# Swapping side chains on a nanobody against an inhibitor I9 domain protein

The target is an inhibitor I9 domain-containing protein from Wallemia mellicola.

Target sequence: MNAEQHERYIVVFKDSASDAEIKNYAQEVESGGGKIVHHYNPDGIMKSFAGHIPQNVYTSLSAQSGQSPIDFIEKDKEMKIQ

Starting nanobody (the binder), numbered sequentially along its chain: QVQLQESGGGLVQAGGSLRLSCVASGRSSGVNLMVWFRQAPGKERKFVAAILLRSTKYAESVKGRFTISRDNAKNTVHLQMNSLKPEDTAVYYCHSEDLFTGEDYWGKGTQVTVSS

Co-folded model of the target and the binder:
């Protein structure tokens, strides 16, 4: 692993997304060489996962968002609160 | 460590409005999900609203009446509460979760009381 590590993203799902669908997308990220870091699902209202997502996988997921259970994908950058 | 401090609670008549604020201080490793919860006496804490950068979500009971917003320059999240009902009476808690580490932080809460 080197400095070309994949960018950090948060994938947020529609409220209607099933746990199985979310798991399948997480597996797609890992199959493409990414890494899921954390799943978040408070009472099903903000279903999401955070991970390191390869650019080609991100492009594929972004192309599907209007036709899939994905609501949006945000790029996560390290923030410092001053 | 992230420190959260709520303000803006108080006593208001039904139909009125209040604006809650949550100021975050300290260090965070990434974008935090900011959430408002509320807890009425003798009841479990319930989700009210959440905000992540560009996305918001609301509990069904507050949709159309409450608006969550974020001022990143001031590290502050607001909850604008309009058309308040006695059922909205509760302690309102600010919650922050780092979606990459799973670390979460809670404020001490601010009391909102809506009289009929």
């Amino acid at each position: 692993m080197n400095a070309e590590q994949h960018e950090r993203y948060i994938v947020v799902f529609k409220d209607s997304a099933s746990d199985a669908e979310i798991k399948n997308y997480a597996q797609e990220v890992e199959s493409g060489g990414g890494k899921i870091v954390h799943h978040y699902n408070p009472d099903g209202i903000m279903k999401s996962f955070a991970g390191h997502i390869p650019q080609n996988v991100y492009t594929s997921l972004s192309a599907q968002s209007g036709q899939s259970p994905i609501d949006f994908i945000e790029k996560d950058k390290e923030m410092k609160i001053q | 460590q992230v420190q959260l401090q709520e303000s803006g609670g108080g006593l208001v008549q039904a139909g009125g409005s209040l604006r809650l604020s949550c100021v975050a201080s300290g260090r965070s490793s990434g974008v935090n999900l900011m959430v408002w919860f509320r807890q009425a006496p003798g009841k479990e804490r319930k989700f009210v609203a959440a905000i992540l950068l560009r996305s918001t979500k609301y509990a069904e009971s507050v949709k159309g009446r409450f608006t969550i917003s974020r001022d990143n320059a001031k590290n502050t999240v607001h909850l604008q509460m309009n058309s308040l009902k006695p059922e909205d009476t509760a302690v309102y808690y600010c919650h922050s979760e780092d979606l990459f580490t799973g670390e979460d932080y809670w404020g001490k809460g601010t009391q909102v009381t809506v009289s009929s």

All structures and binding changes here are computed predictions, not measurements.

## 1. Positions 97 and 99

With aspartate in place of Glu97 and arginine in place of Leu99, both in CDR3, the binder is predicted to bind about as tightly as before. Asp97 hydrogen-bonds to target Tyr40, whereas glutamate bonded to His38. Arg99 trades leucine's packing on target Ile10 and Tyr40 for a hydrogen bond to the Asp76 backbone, but lies near the like-charged Arg8. Gains and losses may cancel, and the starting sequence remains the working design.

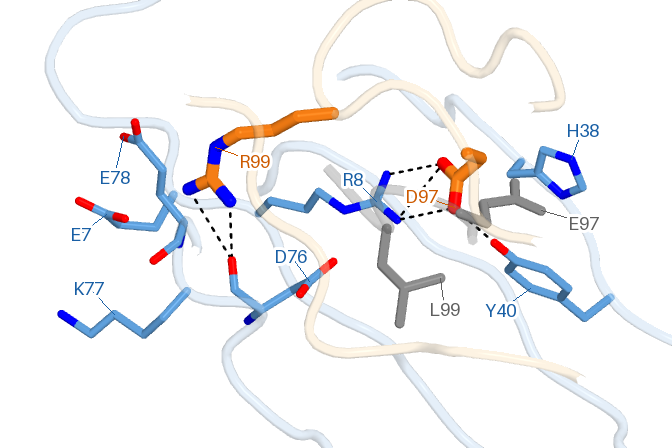
Arg99 and Asp97 near target Arg8, His38, Tyr40 and Asp76, with the old binder laid onto the new pose, old side chains gray, new ones orange and target residues blue. The close-ups each come from a single predicted structure, whose polar contacts are dashed; the text follows the consensus of the predictions, so the two can differ.

## 2. Position 102

Aspartate in place of Gly102 in CDR3 leaves predicted binding essentially unchanged. It rests against target His38, which glycine only grazed, but this apparently adds little. The swap is not kept.

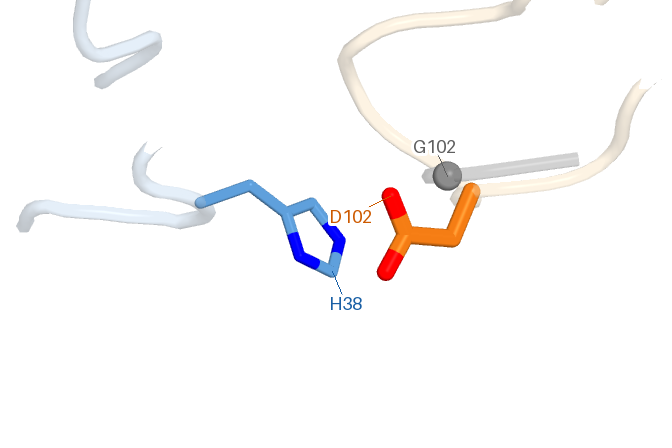
Aspartate in place of Gly102, beside target His38.

## 3. Position 29

Threonine in place of Ser29 in CDR1 also makes no clear predicted difference. Serine's backbone hydrogen bond to target Arg8 disappears and threonine merely brushes Glu78, suggesting that the bond is dispensable. Serine stays.

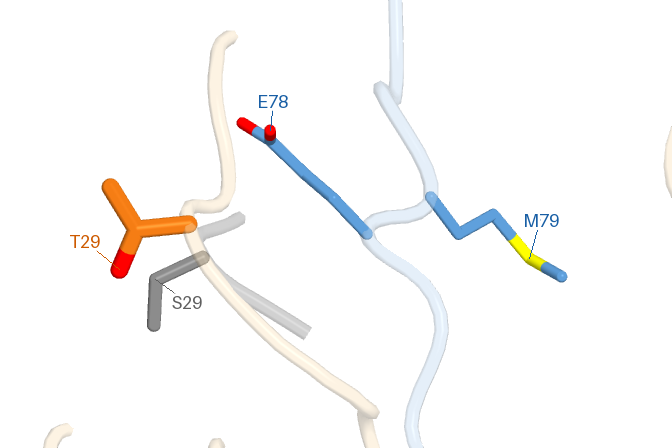
Threonine in place of Ser29, near target Glu78 and Met79.

## 4. Positions 52 and 100

Proline in place of Leu52 in CDR2, with leucine in place of Phe100 in CDR3, is predicted to bind about equally well. Phenylalanine covered target Arg8, Ile10, Val37, Ala50, Gly51 and Asp76, while leucine reaches only Arg8. Pro52 keeps target Ile10 and exchanges Glu74 for Met46 and Phe72, and the binder's framework Phe47 gains target Pro42 and Asp43. These additions may offset the loss. Neither swap is kept.

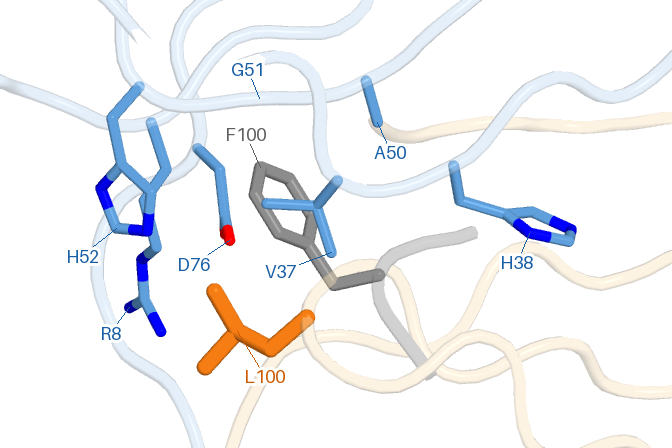
Leucine in place of Phe100, with target Arg8, Val37, Ala50, Gly51 and Asp76.

## 5. Positions 98 and 99

With asparagine in place of Asp98 and methionine in place of Leu99, the binder is predicted to bind more tightly. Flexible Met99 keeps leucine's packing on target Ile10 and Tyr40 and adds His38. Asn98 skims that histidine, where aspartate had no stable partner, and binder Phe47 again meets target Pro42 and Asp43. Better packing or the removed charge could be responsible. Both swaps enter the working design.

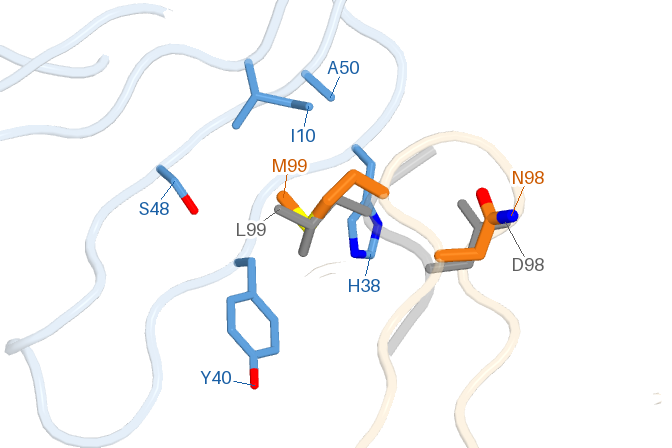
Met99 and Asn98 with target Ile10, His38 and Tyr40.

## 6. Positions 28 and 52

Threonine in place of Ser28 in CDR1 and serine in place of Leu52 give a design predicted to bind more weakly. Thr28 gains packing on target Ile81. Ser52 hydrogen-bonds to target Glu74 but gives up leucine's packing on Ile10 and Phe72, probably a poor exchange on this hydrophobic surface. Both swaps are dropped.

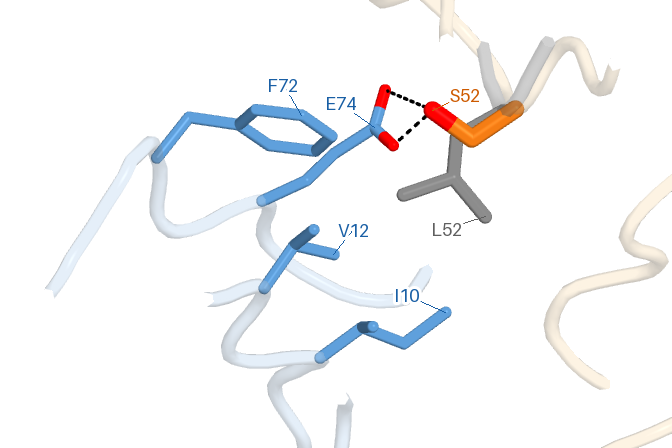
Serine in place of Leu52, with target Ile10, Phe72 and Glu74.

## 7. Positions 57 and 95

With tyrosine in place of both Lys57 in CDR2 and His95 in CDR3, the binder is predicted to bind far more weakly. Lys57 formed salt bridges with target Asp15 and Asp71, and His95 lay against target Tyr40. Losing the charge may matter, but the new complex cannot be modelled reliably, so the cause is uncertain. The working design stands.

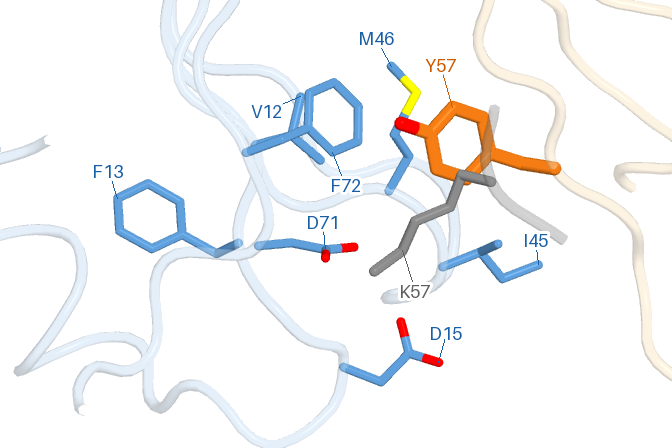
Tyrosine in place of Lys57, with target Asp15, Met46 and Asp71.

## 8. Position 55

Lysine in place of Ser55 in CDR2 is predicted to make the binder bind more tightly. Serine touched target Phe72 and hydrogen-bonded to Glu74. Lysine lays its carbon chain across target Val12, Met46 and Phe72, forms salt bridges with Asp15 and Asp71, and hydrogen-bonds to the Phe13 backbone. A long, positively tipped side chain seems well matched to a hydrophobic patch with an acidic rim. Lys55 is carried forward.

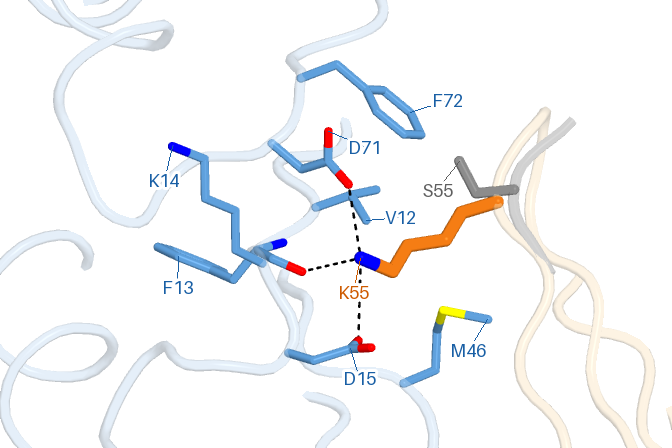
Lysine in place of Ser55, with target Val12, Phe13, Asp15, Met46, Asp71 and Phe72 and the old binder laid onto the new pose.

## 9. Positions 31 and 33

Threonine in place of Val31 and valine in place of Leu33, both in CDR1, yield a binder predicted to bind more tightly. Threonine, shaped like valine but carrying a hydroxyl, keeps target Ile10 and adds backbone and side-chain hydrogen bonds to Asp76. Val33 keeps target Tyr40 but loses Met46, while binder Met99 gains target Phe49 and Ala50. The new bonds plausibly help, though neither swap is tested alone. Both join the working design.

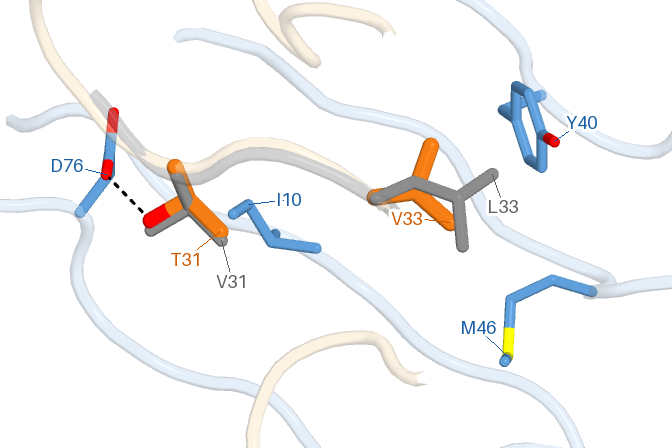
Thr31 and Val33 with target Ile10, Tyr40, Met46 and Asp76.

## 10. Position 52

With tryptophan in place of Leu52, the binder is predicted to bind much more weakly. The ring retains target Val12 and Met46 and adds Ile10, but binder Lys55 loses its hold on target Val12 and the Phe13 backbone. The extra bulk probably displaces this valuable neighbor. Leucine stays.

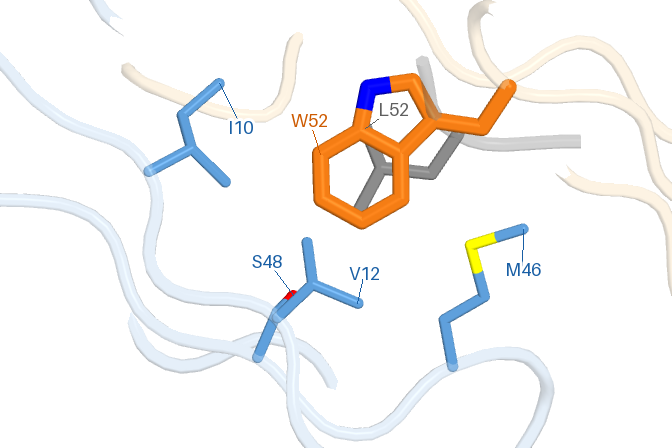
Tryptophan in place of Leu52, with target Ile10, Val12 and Met46.

## 11. Position 55

Asparagine in place of Lys55 is predicted to bind far more weakly. It still touches target Val12, Met46 and Phe72, but the salt bridges to Asp15 and Asp71 and the bond to the Phe13 backbone vanish. Packing alone therefore seems insufficient without lysine's reach and charge. Lysine is retained.

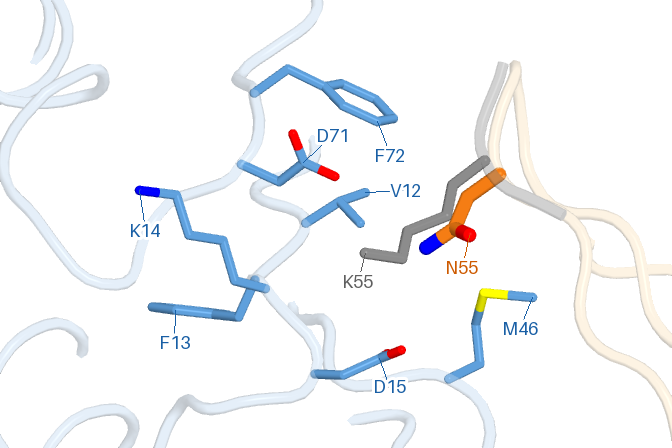
Asparagine in place of Lys55, with target Phe13, Asp15, Asp71 and Phe72.

## 12. Positions 31 and 33

Given isoleucine in place of Thr31 and threonine in place of Val33, the binder is predicted to bind much more weakly. Ile31 has no lasting target contact, forfeiting Ile10 and Asp76, while Thr33 still meets target Tyr40. Binder Asn32 takes over contacts with Ile10 and Asp76, suggesting a shifted loop that compensates poorly. Both swaps are discarded.

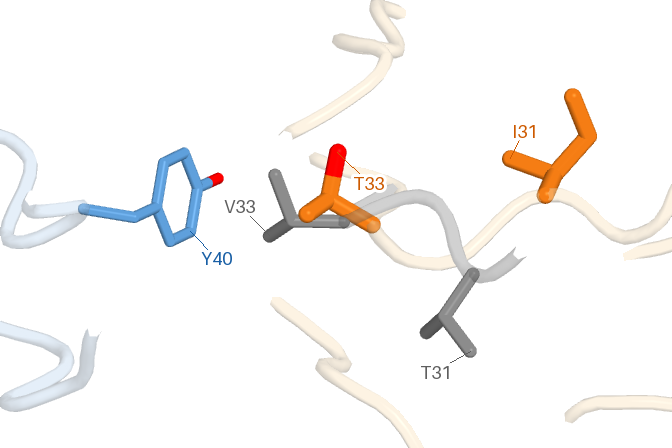
Ile31 and Thr33, with target Tyr40 and the old binder laid onto the new pose.

## 13. Positions 33 and 52

Tyrosine in place of Val33 and threonine in place of Leu52 are together predicted to bind far more weakly. Tyr33 leaves target Tyr40 for Ile10 and Met46, and Thr52 exchanges target Val12 for Phe72. Both hydrogen-bond to target Glu74, which loses its salt bridge with binder Arg54. The new bonds apparently cannot repay the disruption, and neither swap survives.

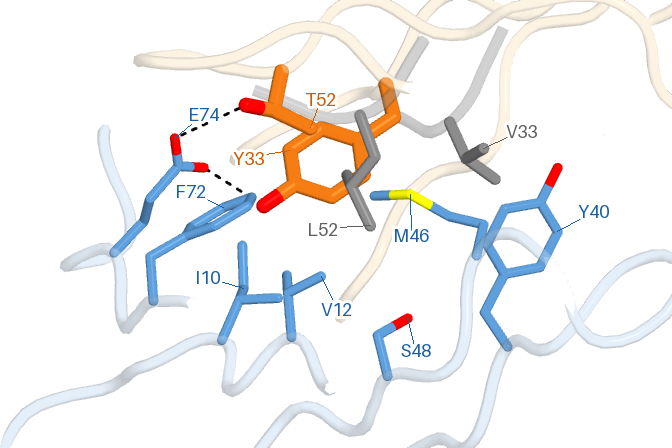
Thr52 and Tyr33 with target Ile10, Tyr40, Met46, Phe72 and Glu74.

## 14. Positions 27 and 33

Predicted binding hardly moves with threonine in place of Arg27 in CDR1 and isoleucine in place of Val33. Arginine only grazed target Ile81, and threonine has no stable contact. Ile33 keeps target Tyr40 and adds Met46, so a slightly larger aliphatic side chain seems tolerated. The working design is unchanged.

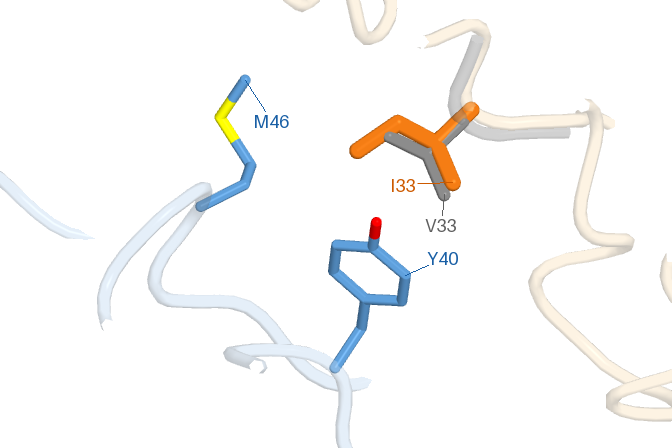
Isoleucine in place of Val33, with target Tyr40 and Met46.

## 15. Positions 51 and 52

With glutamate in place of Ile51 and lysine in place of Leu52, both in CDR2, the binder is predicted to bind much more weakly. Glu51 loses isoleucine's faint contact with target Met46. Lys52 scarcely reaches Met46 and abandons Val12, while binder Lys55 and Lys57 also lose Met46. Charges here probably unsettle the loop's hydrophobic footing. Both swaps are dropped.

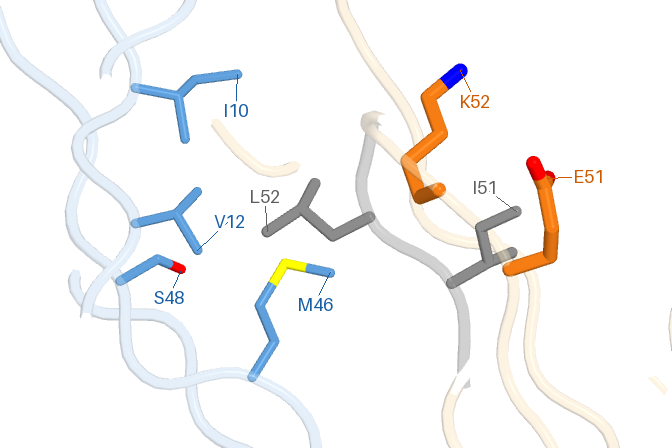
Lys52 and Glu51 with target Ile10, Val12 and Met46.

## 16. Positions 31 and 102

Leucine in place of Thr31 and histidine in place of Gly102 produce a design predicted to bind far more weakly. Leu31 keeps target Ile10 and the backbone bond to Asp76 but cannot make threonine's side-chain bond. His102 gains hydrogen bonds to target His38 and the Val37 backbone, while CDR2 sheds some contacts. The missing hydroxyl may contribute, though histidine could share the blame. Neither is kept.

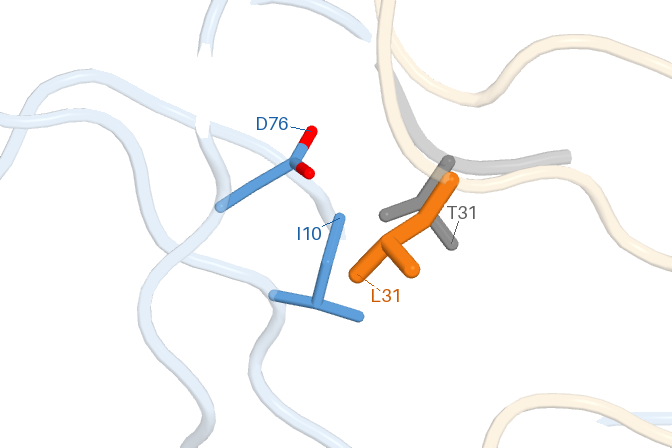
Leucine in place of Thr31, with target Ile10 and Asp76.

## 17. Positions 30 and 99

With histidine in place of Gly30 in CDR1 and tyrosine in place of Met99, the binder is predicted to bind much more weakly. Glycine only skimmed the target, whereas His30 packs on target Glu78 and hydrogen-bonds to Asp76, which loses its bond to the binder's Thr31 backbone. Tyr99 exchanges target Phe49 for His38 and a hydrogen bond to Ser48. Either ring might strain the fit, but the contacts do not settle the cause. Both are discarded.

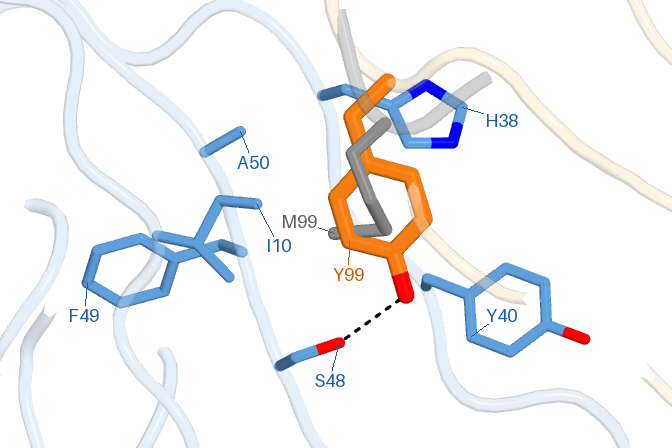
Tyrosine in place of Met99, with target Ile10, His38, Tyr40, Ser48 and Phe49.

## What this target wants

The best design comes from trial 9 and carries Thr31, Val33, Lys55, Asn98 and Met99. It has a confidently modelled interface and is predicted to bind far more tightly than the starting nanobody.

Final sequence: QVQLQESGGGLVQAGGSLRLSCVASGRSSGTNVMVWFRQAPGKERKFVAAILLRKTKYAESVKGRFTISRDNAKNTVHLQMNSLKPEDTAVYYCHSENMFTGEDYWGKGTQVTVSS

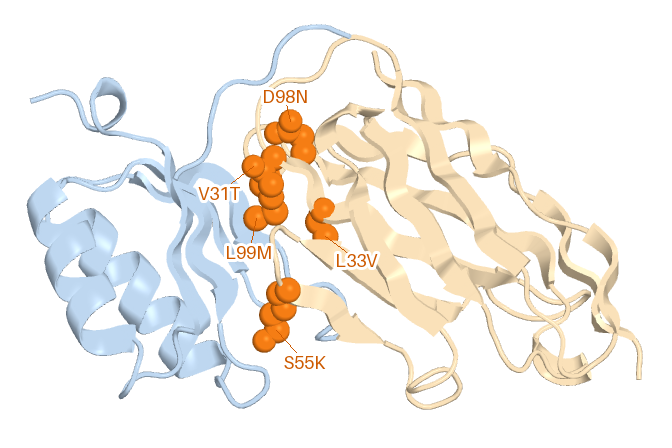
The whole final complex, with the target pale blue, the binder pale orange and side chains that differ from the start as orange spheres.

The predictions favor hydrophobic cover for the target's strands, edged with well-placed polar groups. The clearest preference is a long, positive side chain at binder position 55, reaching target Asp15 and Asp71. Binder Lys57 also pairs with target Asp15, and Arg54 with Glu74. Position 52 favors leucine against target Val12 and Met46, although proline is tolerated in an earlier pairing.

On evidence from paired swaps, binder position 31 suits a small hydroxyl-bearing residue beside target Asp76, and position 33 a modest aliphatic one against Tyr40. Binder Met99 and Phe100 cover target Ile10 and Ala50, though Phe100 is not shown to be essential.

The predictions argue against bulk at 52 or losing the charge at 55 and, less directly, against polar residues at 52 or larger hydrophobic ones at 31. They give little reason to add contacts at the expense of those that CDR2 and Thr31 already make.